# Fitting a minibinder to a Marinobacter ANTAR domain-containing protein

A protein surface that mixes oily and charged side chains sets a binder two tasks at once. It must cover the nonpolar patches, and it must give new partners to the polar groups it takes out of water. This largely helical site, on an ANTAR domain-containing protein from Marinobacter, is such a surface.

The target sequence, which may be one domain of the protein: MEIKTFEDLIDWVRDTHTELAQSMKRSAEHSTNEQASALLQYLSEHEHELVRITEEFERQADAKALKTRLYDYMEHKPVKVAGSSDTHFASLSFDDICREVFAFHDQVVELYDSLGSKAEIPEAKELVDSLRKMEENEAMRLARQISNSQDI

The starting minibinder, 94 residues long: MSFEEELEEIIREYRRIRRKYGIENKDLIEEIEYILRNGLRKVNMNALINLEYLNKMAVKYVKEPEEALREFKEALEKYKKLLEKKRREERERQ

Predicted starting complex, target first:
Amino acid sequence: MEIKTFEDLIDWVRDTHTELAQSMKRSAEHSTNEQASALLQYLSEHEHELVRITEEFERQADAKALKTRLYDYMEHKPVKVAGSSDTHFASLSFDDICREVFAFHDQVVELYDSLGSKAEIPEAKELVDSLRKMEENEAMRLARQISNSQDI
Amino acid sequence: MSFEEELEEIIREYRRIRRKYGIENKDLIEEIEYILRNGLRKVNMNALINLEYLNKMAVKYVKEPEEALREFKEALEKYKKLLEKKRREERERQ
């Protein structure tokens, strides 16, 4: 799929959250480590919530924002965890699962930040700045939940 | 020194770094301090992974992010040693 507009990139991010959620759910079912399995179940639900939130931002977005062209040809594609439909996380340690998930969220934040810094239309800048803040806030909430729970 | 006194020194170091580099994201600052306190209270080693990530978020938009992150890594290493010390002492009491 070729990514040419802000809408295309946001759609890619939403689809990536969907594929992560599915991979995490399948991995939880195949993991032999109870803590990792519990983490993956929580992460799958969290990624599904991000799908829903991303779709809502896109639904409410100004059409001019969504149709804004990418001036910077896709030089910084995120890690391609989204291309996997297998049980990738089932063999990872608790710590490695956390590192991969945080790395993905960091890449999404970097993508939205890059779009915001280059956006010339106020509506486009507003949209991606809001999405960036949403991703940052949800990553902080995830970090708190992981830190507070001994069952995760 | 008590575990709480050592924790307060680490929190003061986090606050010094925040002021030095102009970090003003109040929600993130509050979350970092919450995790530092809660992690020590529960001896929760998962706090280290979360703090590693949140420290990277904190420095993302500062003028010298690599220098700021290096200082946070030093503070985090002190916190790791504090958690390991507390975990060891709790095992010995059992």

All structures here are computed, and each change in binding is a model's estimate of the interface, not a measurement. Every round alters the incumbent, the best design so far, and is compared with it. Substituted residues are always the binder's, and their contact partners are the target's.

## Round 1: glutamate in place of Asn38, tyrosine in place of Ile49, arginine in place of Tyr53

The starting design has no reliable placement on the target, so its contacts are unknown. What comes of adding an acid to helix 2, and a new ring and a base to helix 3?

Prediction: Binding is expected to weaken. The variant cannot be placed reliably either, so no contact explains the loss.

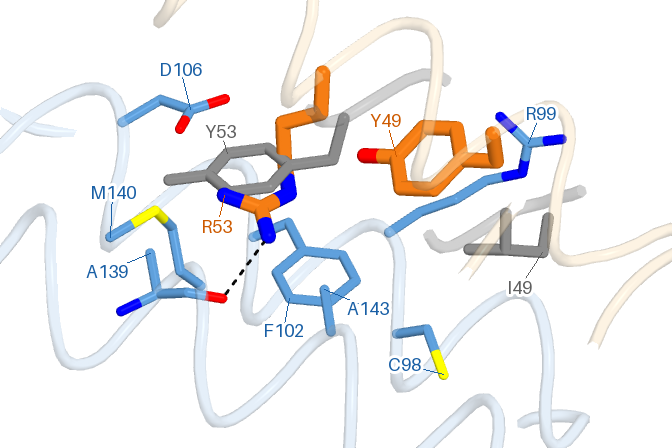
Arginine in place of Tyr53 and tyrosine in place of Ile49, old side chains gray and new ones orange, with target Cys98, Arg99, Phe102, Asp106 and Met140 among the residues in blue. Only one of the repeated predictions is pictured each time, with dashes for its possible hydrogen bonds; the discussion ignores those that don't recur across predictions.

## Round 2: serine in place of Lys42

Lys42, in helix 2, has no known partner. Does it matter if this long, charged side chain becomes small and neutral?

Prediction: Predicted binding is essentially unchanged, and the starting design stays. Ser42 makes no consistent contact with the target, which may be why.

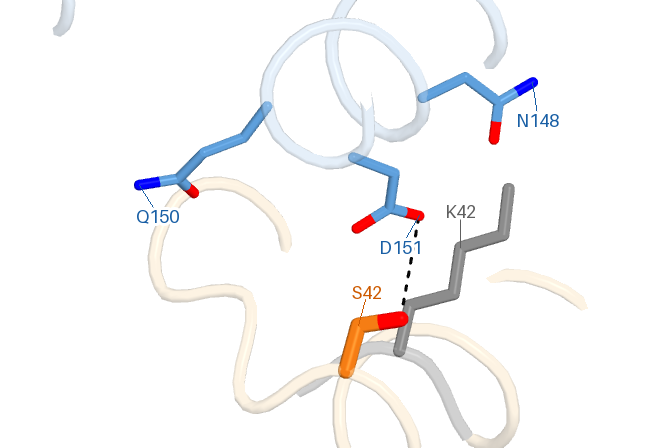
Serine in place of Lys42, with target Asn148, Gln150 and Asp151.

## Round 3: lysine in place of Glu31, tyrosine in place of Asn46, leucine in place of Tyr53

None of these residues has an assignable contact. How does a charge reversal in helix 2 fare alongside two more hydrophobic side chains in helix 3?

Prediction: The predicted effect is negative. The binder's position remains uncertain, and no single substitution can be blamed.

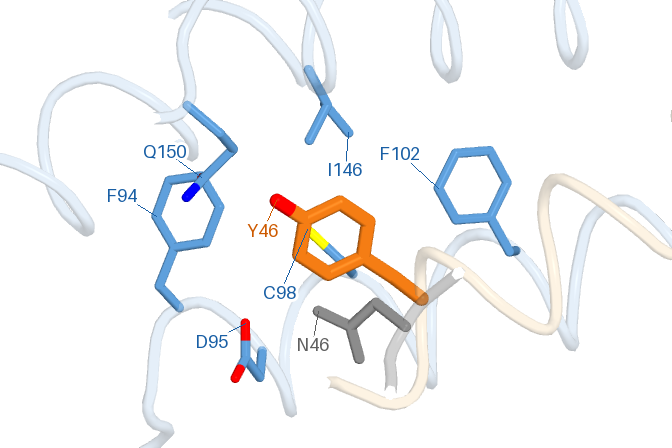
Tyrosine in place of Asn46, the old binder overlaid on the new pose, with target Phe94, Asp95, Cys98, Phe102, Ile146 and Gln150.

## Round 4: glutamine in place of Lys60

Lys60 lies late in helix 3, its partners undetermined. What if it loses its charge but stays polar?

Prediction: This is expected to hurt. Without a trustworthy pose, the reason stays open.

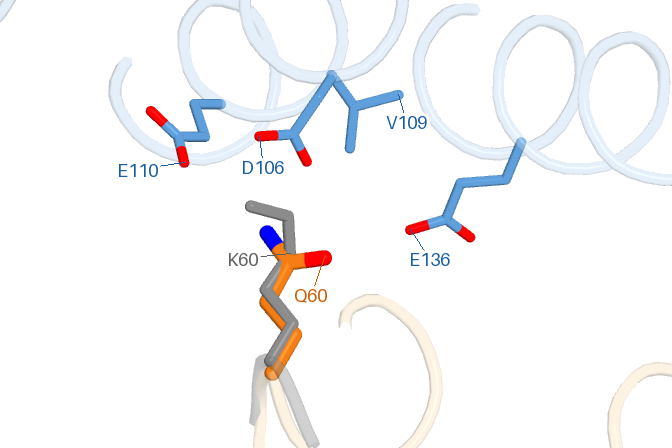
Glutamine in place of Lys60, with target Asp106, Val109, Glu110 and Glu136.

## Round 5: methionine in place of Asn44

Asn44, also without known contacts, sits in the loop between helices 2 and 3. Does a flexible, nonpolar side chain suit it?

Prediction: The variant is expected to be a weaker binder. It finds no definite place on the target that could show why.

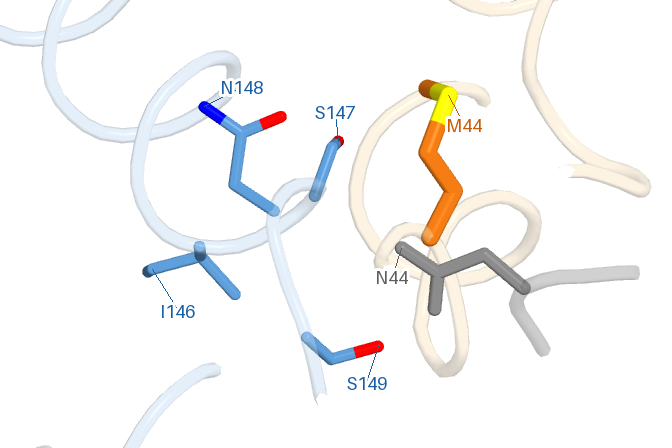
Methionine in place of Asn44, with target Ile146, Ser147, Asn148 and Ser149.

## Round 6: lysine in place of Glu31

With Glu31's partners still undefined, what does the helix 2 charge reversal do alone?

Prediction: Predicted binding is reduced, again with no dependable contacts to interpret. The starting design remains the incumbent.

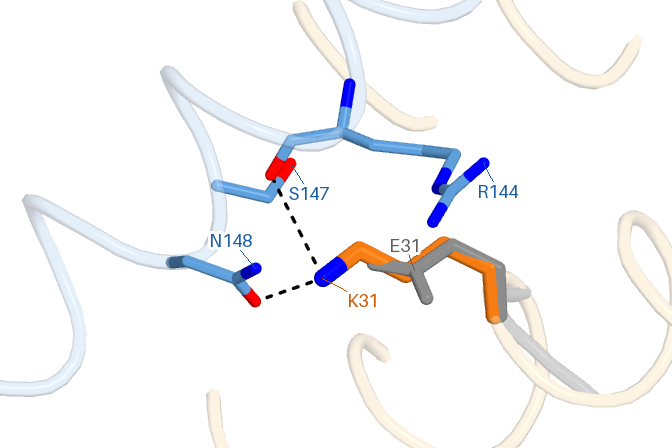
Lysine in place of Glu31, the old binder overlaid on the new pose, with target Arg144, Ser147 and Asn148.

## Round 7: arginine in place of Lys60

Lys60 has no established contact. What happens when this helix 3 position carries the same charge on a different group?

Prediction: Predicted binding is greatly improved, and the variant becomes the incumbent. The binder now has a defined pose, in which Arg60 forms a salt bridge with target Asp106 and rests against Val109. Since lysine and glutamine both do worse, the benefit probably depends on arginine's reach and its broad, hydrogen-bonding guanidinium group, beyond charge alone.

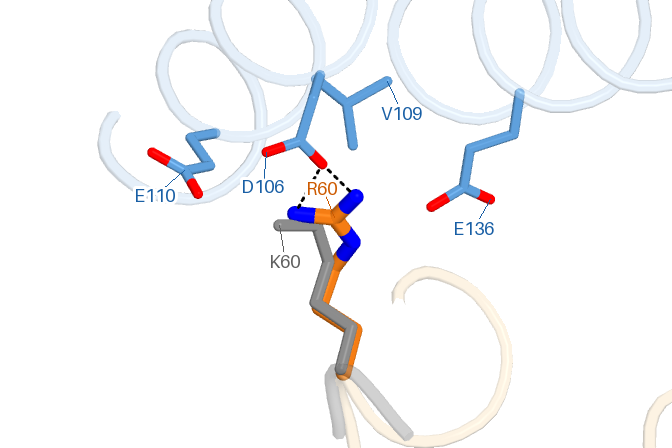
Arginine in place of Lys60, with target Asp106, Val109, Glu110 and Glu136.

## Round 8: lysine in place of Asn38, arginine in place of Asn46, phenylalanine in place of Tyr53

In helix 2, Asn38 hydrogen-bonds to target Ser147. In helix 3, Asn46 touches Phe94 and hydrogen-bonds to Asp95, while Tyr53 lies against Phe102, Asp106 and Ala139. What follows from adding two positive charges and removing a hydroxyl?

Prediction: The set is expected to hurt. Lys38 bonds to target Asn148 instead. Arg46 bonds to Gln35, Ser149 and the Gln150 backbone while touching Phe94 and Asp151. Phe53 loses Asp106, and binder Asn50 leaves Phe102. The new contacts apparently do not repay those surrendered.

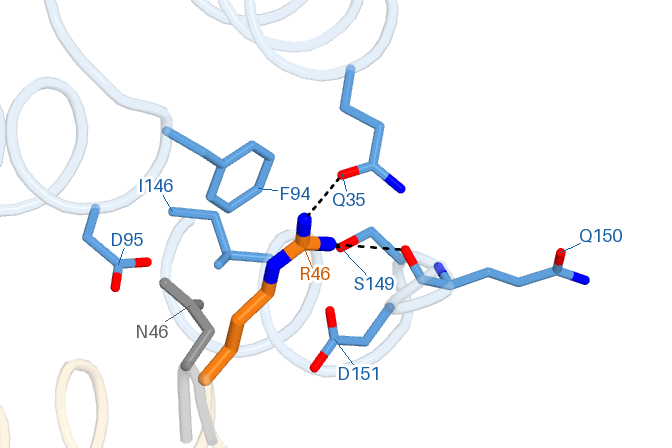
Arginine in place of Asn46, with target Gln35, Phe94, Asp95, Ser149, Gln150 and Asp151.

## Round 9: glutamate in place of Tyr34 and Ile49, valine in place of Asn50

Tyr34, in helix 2, leans on target Arg144 and hydrogen-bonds to Asn148. In helix 3, Ile49 touches Asp95, Arg99 and Phe102, and Asn50 meets Phe102 and Ala143, bonding to the latter's backbone. How do two acids and a valine compare?

Prediction: A weaker binder is expected. Glu34 only grazes Arg144. Glu49 forms a salt bridge with Arg99, but sits near like-charged Asp95 and loses Phe102. These costs may outweigh Val50's added packing against Ile146 and Ser147.

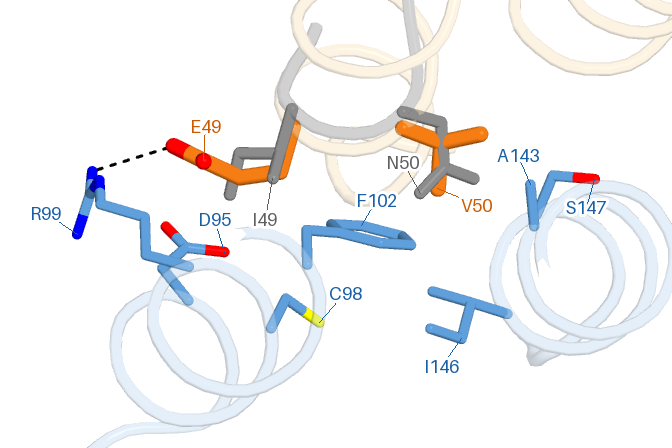
Glutamate in place of Ile49 and valine in place of Asn50, with target Asp95, Arg99, Phe102, Ala143, Ile146 and Ser147.

## Round 10: arginine in place of Tyr61

Tyr61, in the loop after helix 3, lies against target Arg132 and hydrogen-bonds to it and to Glu136. Does a positive charge fit here?

Prediction: The predicted effect is strongly negative. Arg61 gains a salt bridge with Asp113, but gives up the tyrosine's contacts and comes close to Arg132. Repulsion and the lost ring and hydroxyl are likely causes.

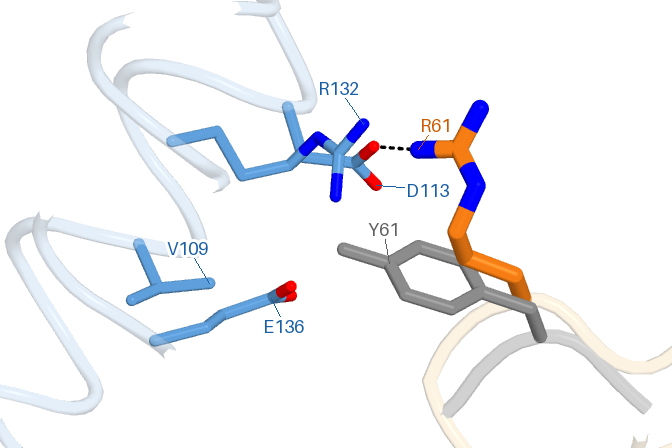
Arginine in place of Tyr61, with target Val109, Asp113, Arg132 and Glu136.

## Round 11: tryptophan in place of Glu31 and Tyr34, aspartate in place of Ile49

Glu31 and Tyr34 both press on target Arg144, the first forming a salt bridge with it and the second bonding to Asn148. Ile49 touches Asp95, Arg99 and Phe102. What do bulky rings in helix 2 and a short acid in helix 3 bring?

Prediction: Predicted binding is sharply reduced, and the binder can no longer be placed with confidence. Removing the salt bridge and putting an acid near Asp95 are plausible causes, though neither is isolated.

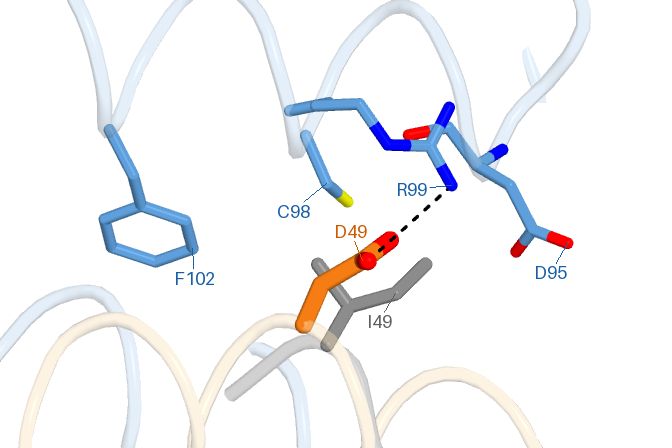
Aspartate in place of Ile49, with target Asp95, Cys98, Arg99 and Phe102.

## Round 12: arginine in place of Asn46

Asn46, early in helix 3, touches target Phe94 and hydrogen-bonds to Asp95. How does arginine fare here by itself?

Prediction: It is expected to hurt. Arg46 bonds to Gln35 and the Ser149 backbone and touches Phe94 and Asp151, but the Asp95 bond disappears. Binder Asn50 gains a bond to Ser147 while losing Phe102, Asn38 loses Ser147, and Ile35 loses Ala143. The longer side chain may disturb its neighbors' fit.

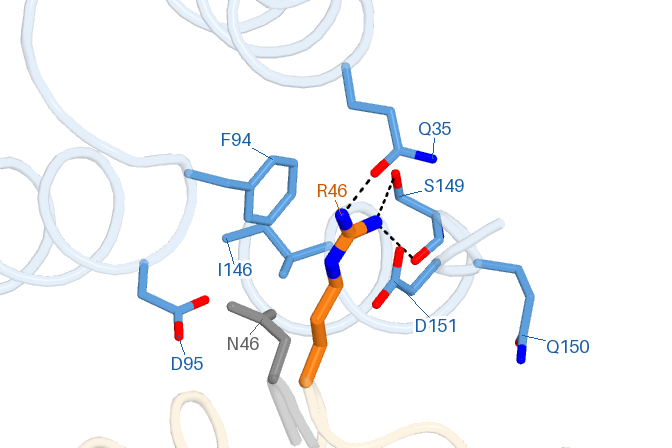
Arginine in place of Asn46, with target Gln35, Phe94, Asp95, Ser149, Gln150 and Asp151.

## Round 13: arginine in place of Tyr34, histidine in place of Asn38, glutamate in place of Tyr61

In helix 2, Tyr34 contacts target Arg144 and Asn148, and Asn38 bonds to Ser147. The loop's Tyr61 bonds to Arg132 and Glu136. What if all three change together?

Prediction: The predicted effect is negative, so the round 7 design stays. His38 bonds to Ser147 and Asp151, and Glu61 pairs with Arg132 but loses Glu136. Arg34 keeps the Asn148 bond while bringing its charge near Arg144. That repulsion and the missing rings may outweigh the gains.

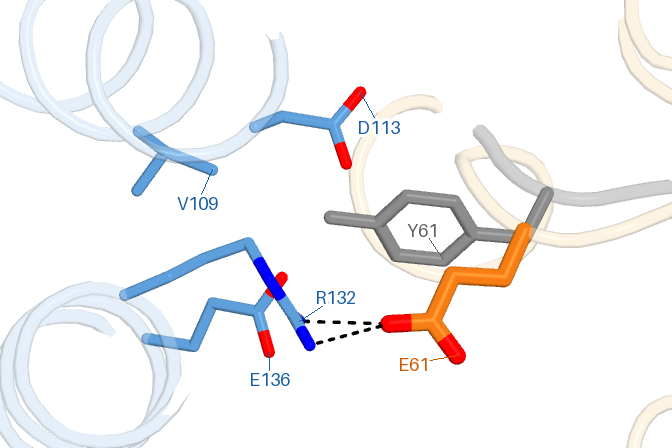
Glutamate in place of Tyr61, with target Val109, Asp113, Arg132 and Glu136.

## Round 14: arginine in place of Asn46, serine in place of Asn50, phenylalanine in place of Tyr53

Along one face of helix 3, Asn46 meets target Phe94 and Asp95, Asn50 meets Phe102 and Ala143, and Tyr53 meets Phe102, Asp106 and Ala139. What results from lengthening the first and trimming the others?

Prediction: This is expected to be a much stronger binder, and all three substitutions enter the incumbent. Arg46 hydrogen-bonds to Gln35 and the Gln150 backbone and touches Phe94 and Asp151. Ser50 nestles against Ala143 and Ser147, bonding to their backbones, and Phe53 keeps Phe102 and Ala139. Elsewhere, binder Asn44 gains a bond to the Ser149 backbone, and Glu52 a salt bridge with Arg99.

Round 8 also has Arg46 and Phe53, so the small serine may let the helix settle in a way that suits them. That round differs at position 38 too, however, so serine cannot take sole credit.

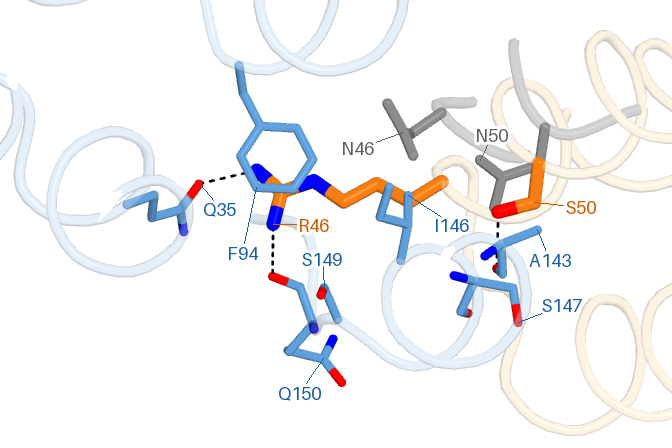
Arginine in place of Asn46 and serine in place of Asn50, with target Gln35, Phe94, Ala143, Ser147 and Gln150.

## Round 15: leucine in place of Asn38, tyrosine in place of Phe53, lysine in place of Leu54

Asn38, in helix 2, now bonds to target Asn148. In helix 3, Phe53 touches Phe102 and Ala139, and Leu54 covers Met140 and Ala143. What if the first becomes nonpolar and the others more polar?

Prediction: Predicted binding falls steeply. Tyr53 keeps the ring's contacts, but Leu38 only brushes Asn148, and Lys54 hardly meets Met140, Ala143 or Arg144. Binder Arg60 trades a salt bridge with Glu110 for one with Glu136, and Lys56 pairs with Asp106. Lost nonpolar packing at position 54 and the missing Asn148 bond probably contribute to the fall.

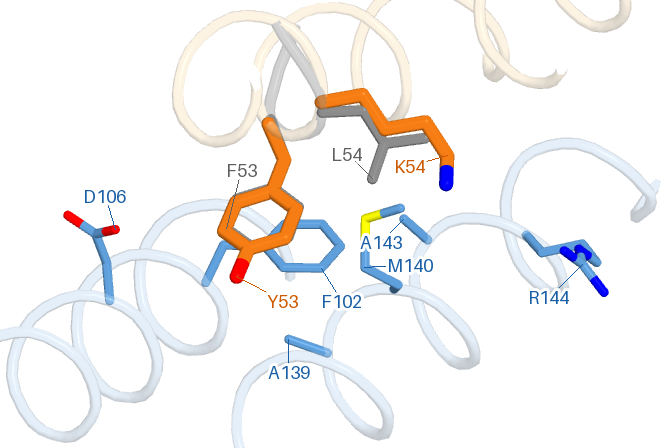
Tyrosine in place of Phe53 and lysine in place of Leu54, with target Phe102, Asp106, Ala139, Met140, Ala143 and Arg144.

## Round 16: asparagine in place of Arg46

Arg46 reaches from helix 3 to target Gln35, Phe94, Gln150 and Asp151. With Ser50 and Phe53 in the binder, what does restoring the original residue do?

Prediction: It is expected to hurt greatly, and the incumbent stands. Asn46 finds no lasting partner, the pose shifts, and binder Asn38, Glu52 and Arg60 lose their respective links to Asn148, Arg99 and Glu110. Arginine, unfavorable in round 12, seems to anchor the binder once positions 50 and 53 have changed.

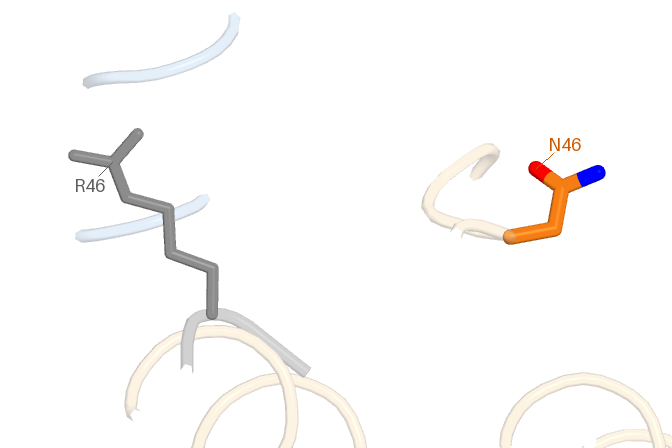
Asparagine in place of Arg46, the old binder overlaid on the new pose, with no target residue near enough to draw.

## What does this target want from a binder?

The best design overall comes from round 14. It carries Arg46, Ser50, Phe53 and Arg60, has a confidently modelled interface, and is predicted to bind far better than the start.

Its sequence: MSFEEELEEIIREYRRIRRKYGIENKDLIEEIEYILRNGLRKVNMRALISLEFLNKMAVRYVKEPEEALREFKEALEKYKKLLEKKRREERERQ

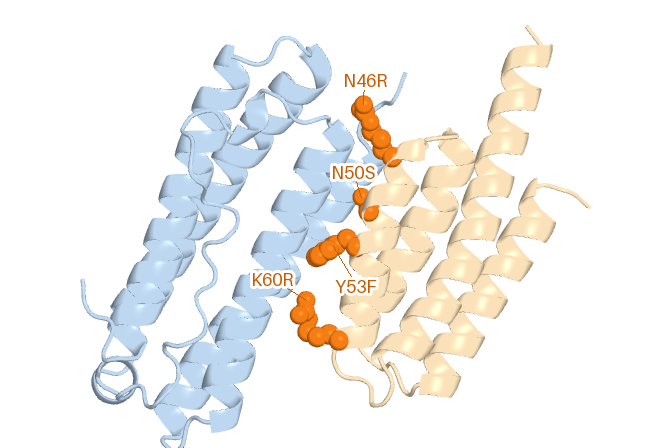
The whole final complex, with the target pale blue, the binder pale orange and side chains that differ from the start as orange spheres.

The predictions favor an arginine near each end of binder helix 3. Arg60 pairs with target Asp106 and Glu110, while Arg46 reaches Gln35, Phe94 and the target's terminal loop. Arg46 is favored only in company with a small, hydrogen-bonding Ser50 and with Phe53, so these are best kept together.

Between the arginines, the favored design uses nonpolar side chains: Ile49 and Phe53 against target Phe102, and Leu54 and the untested Met57 against Met140. Around them, it keeps acidic Glu31 and aromatic Tyr34 on target Arg144, polar Asn38 on Asn148, and Tyr61 bonded to Glu136.

The predictions disfavor replacing Tyr61 with a charged residue, and also variants with acids at position 49, lysine at 54 or arginine at 34, although most of this evidence comes from combined substitutions. On such a densely charged surface, a new salt bridge is not expected to pay off when it sacrifices packing or brings like charges together.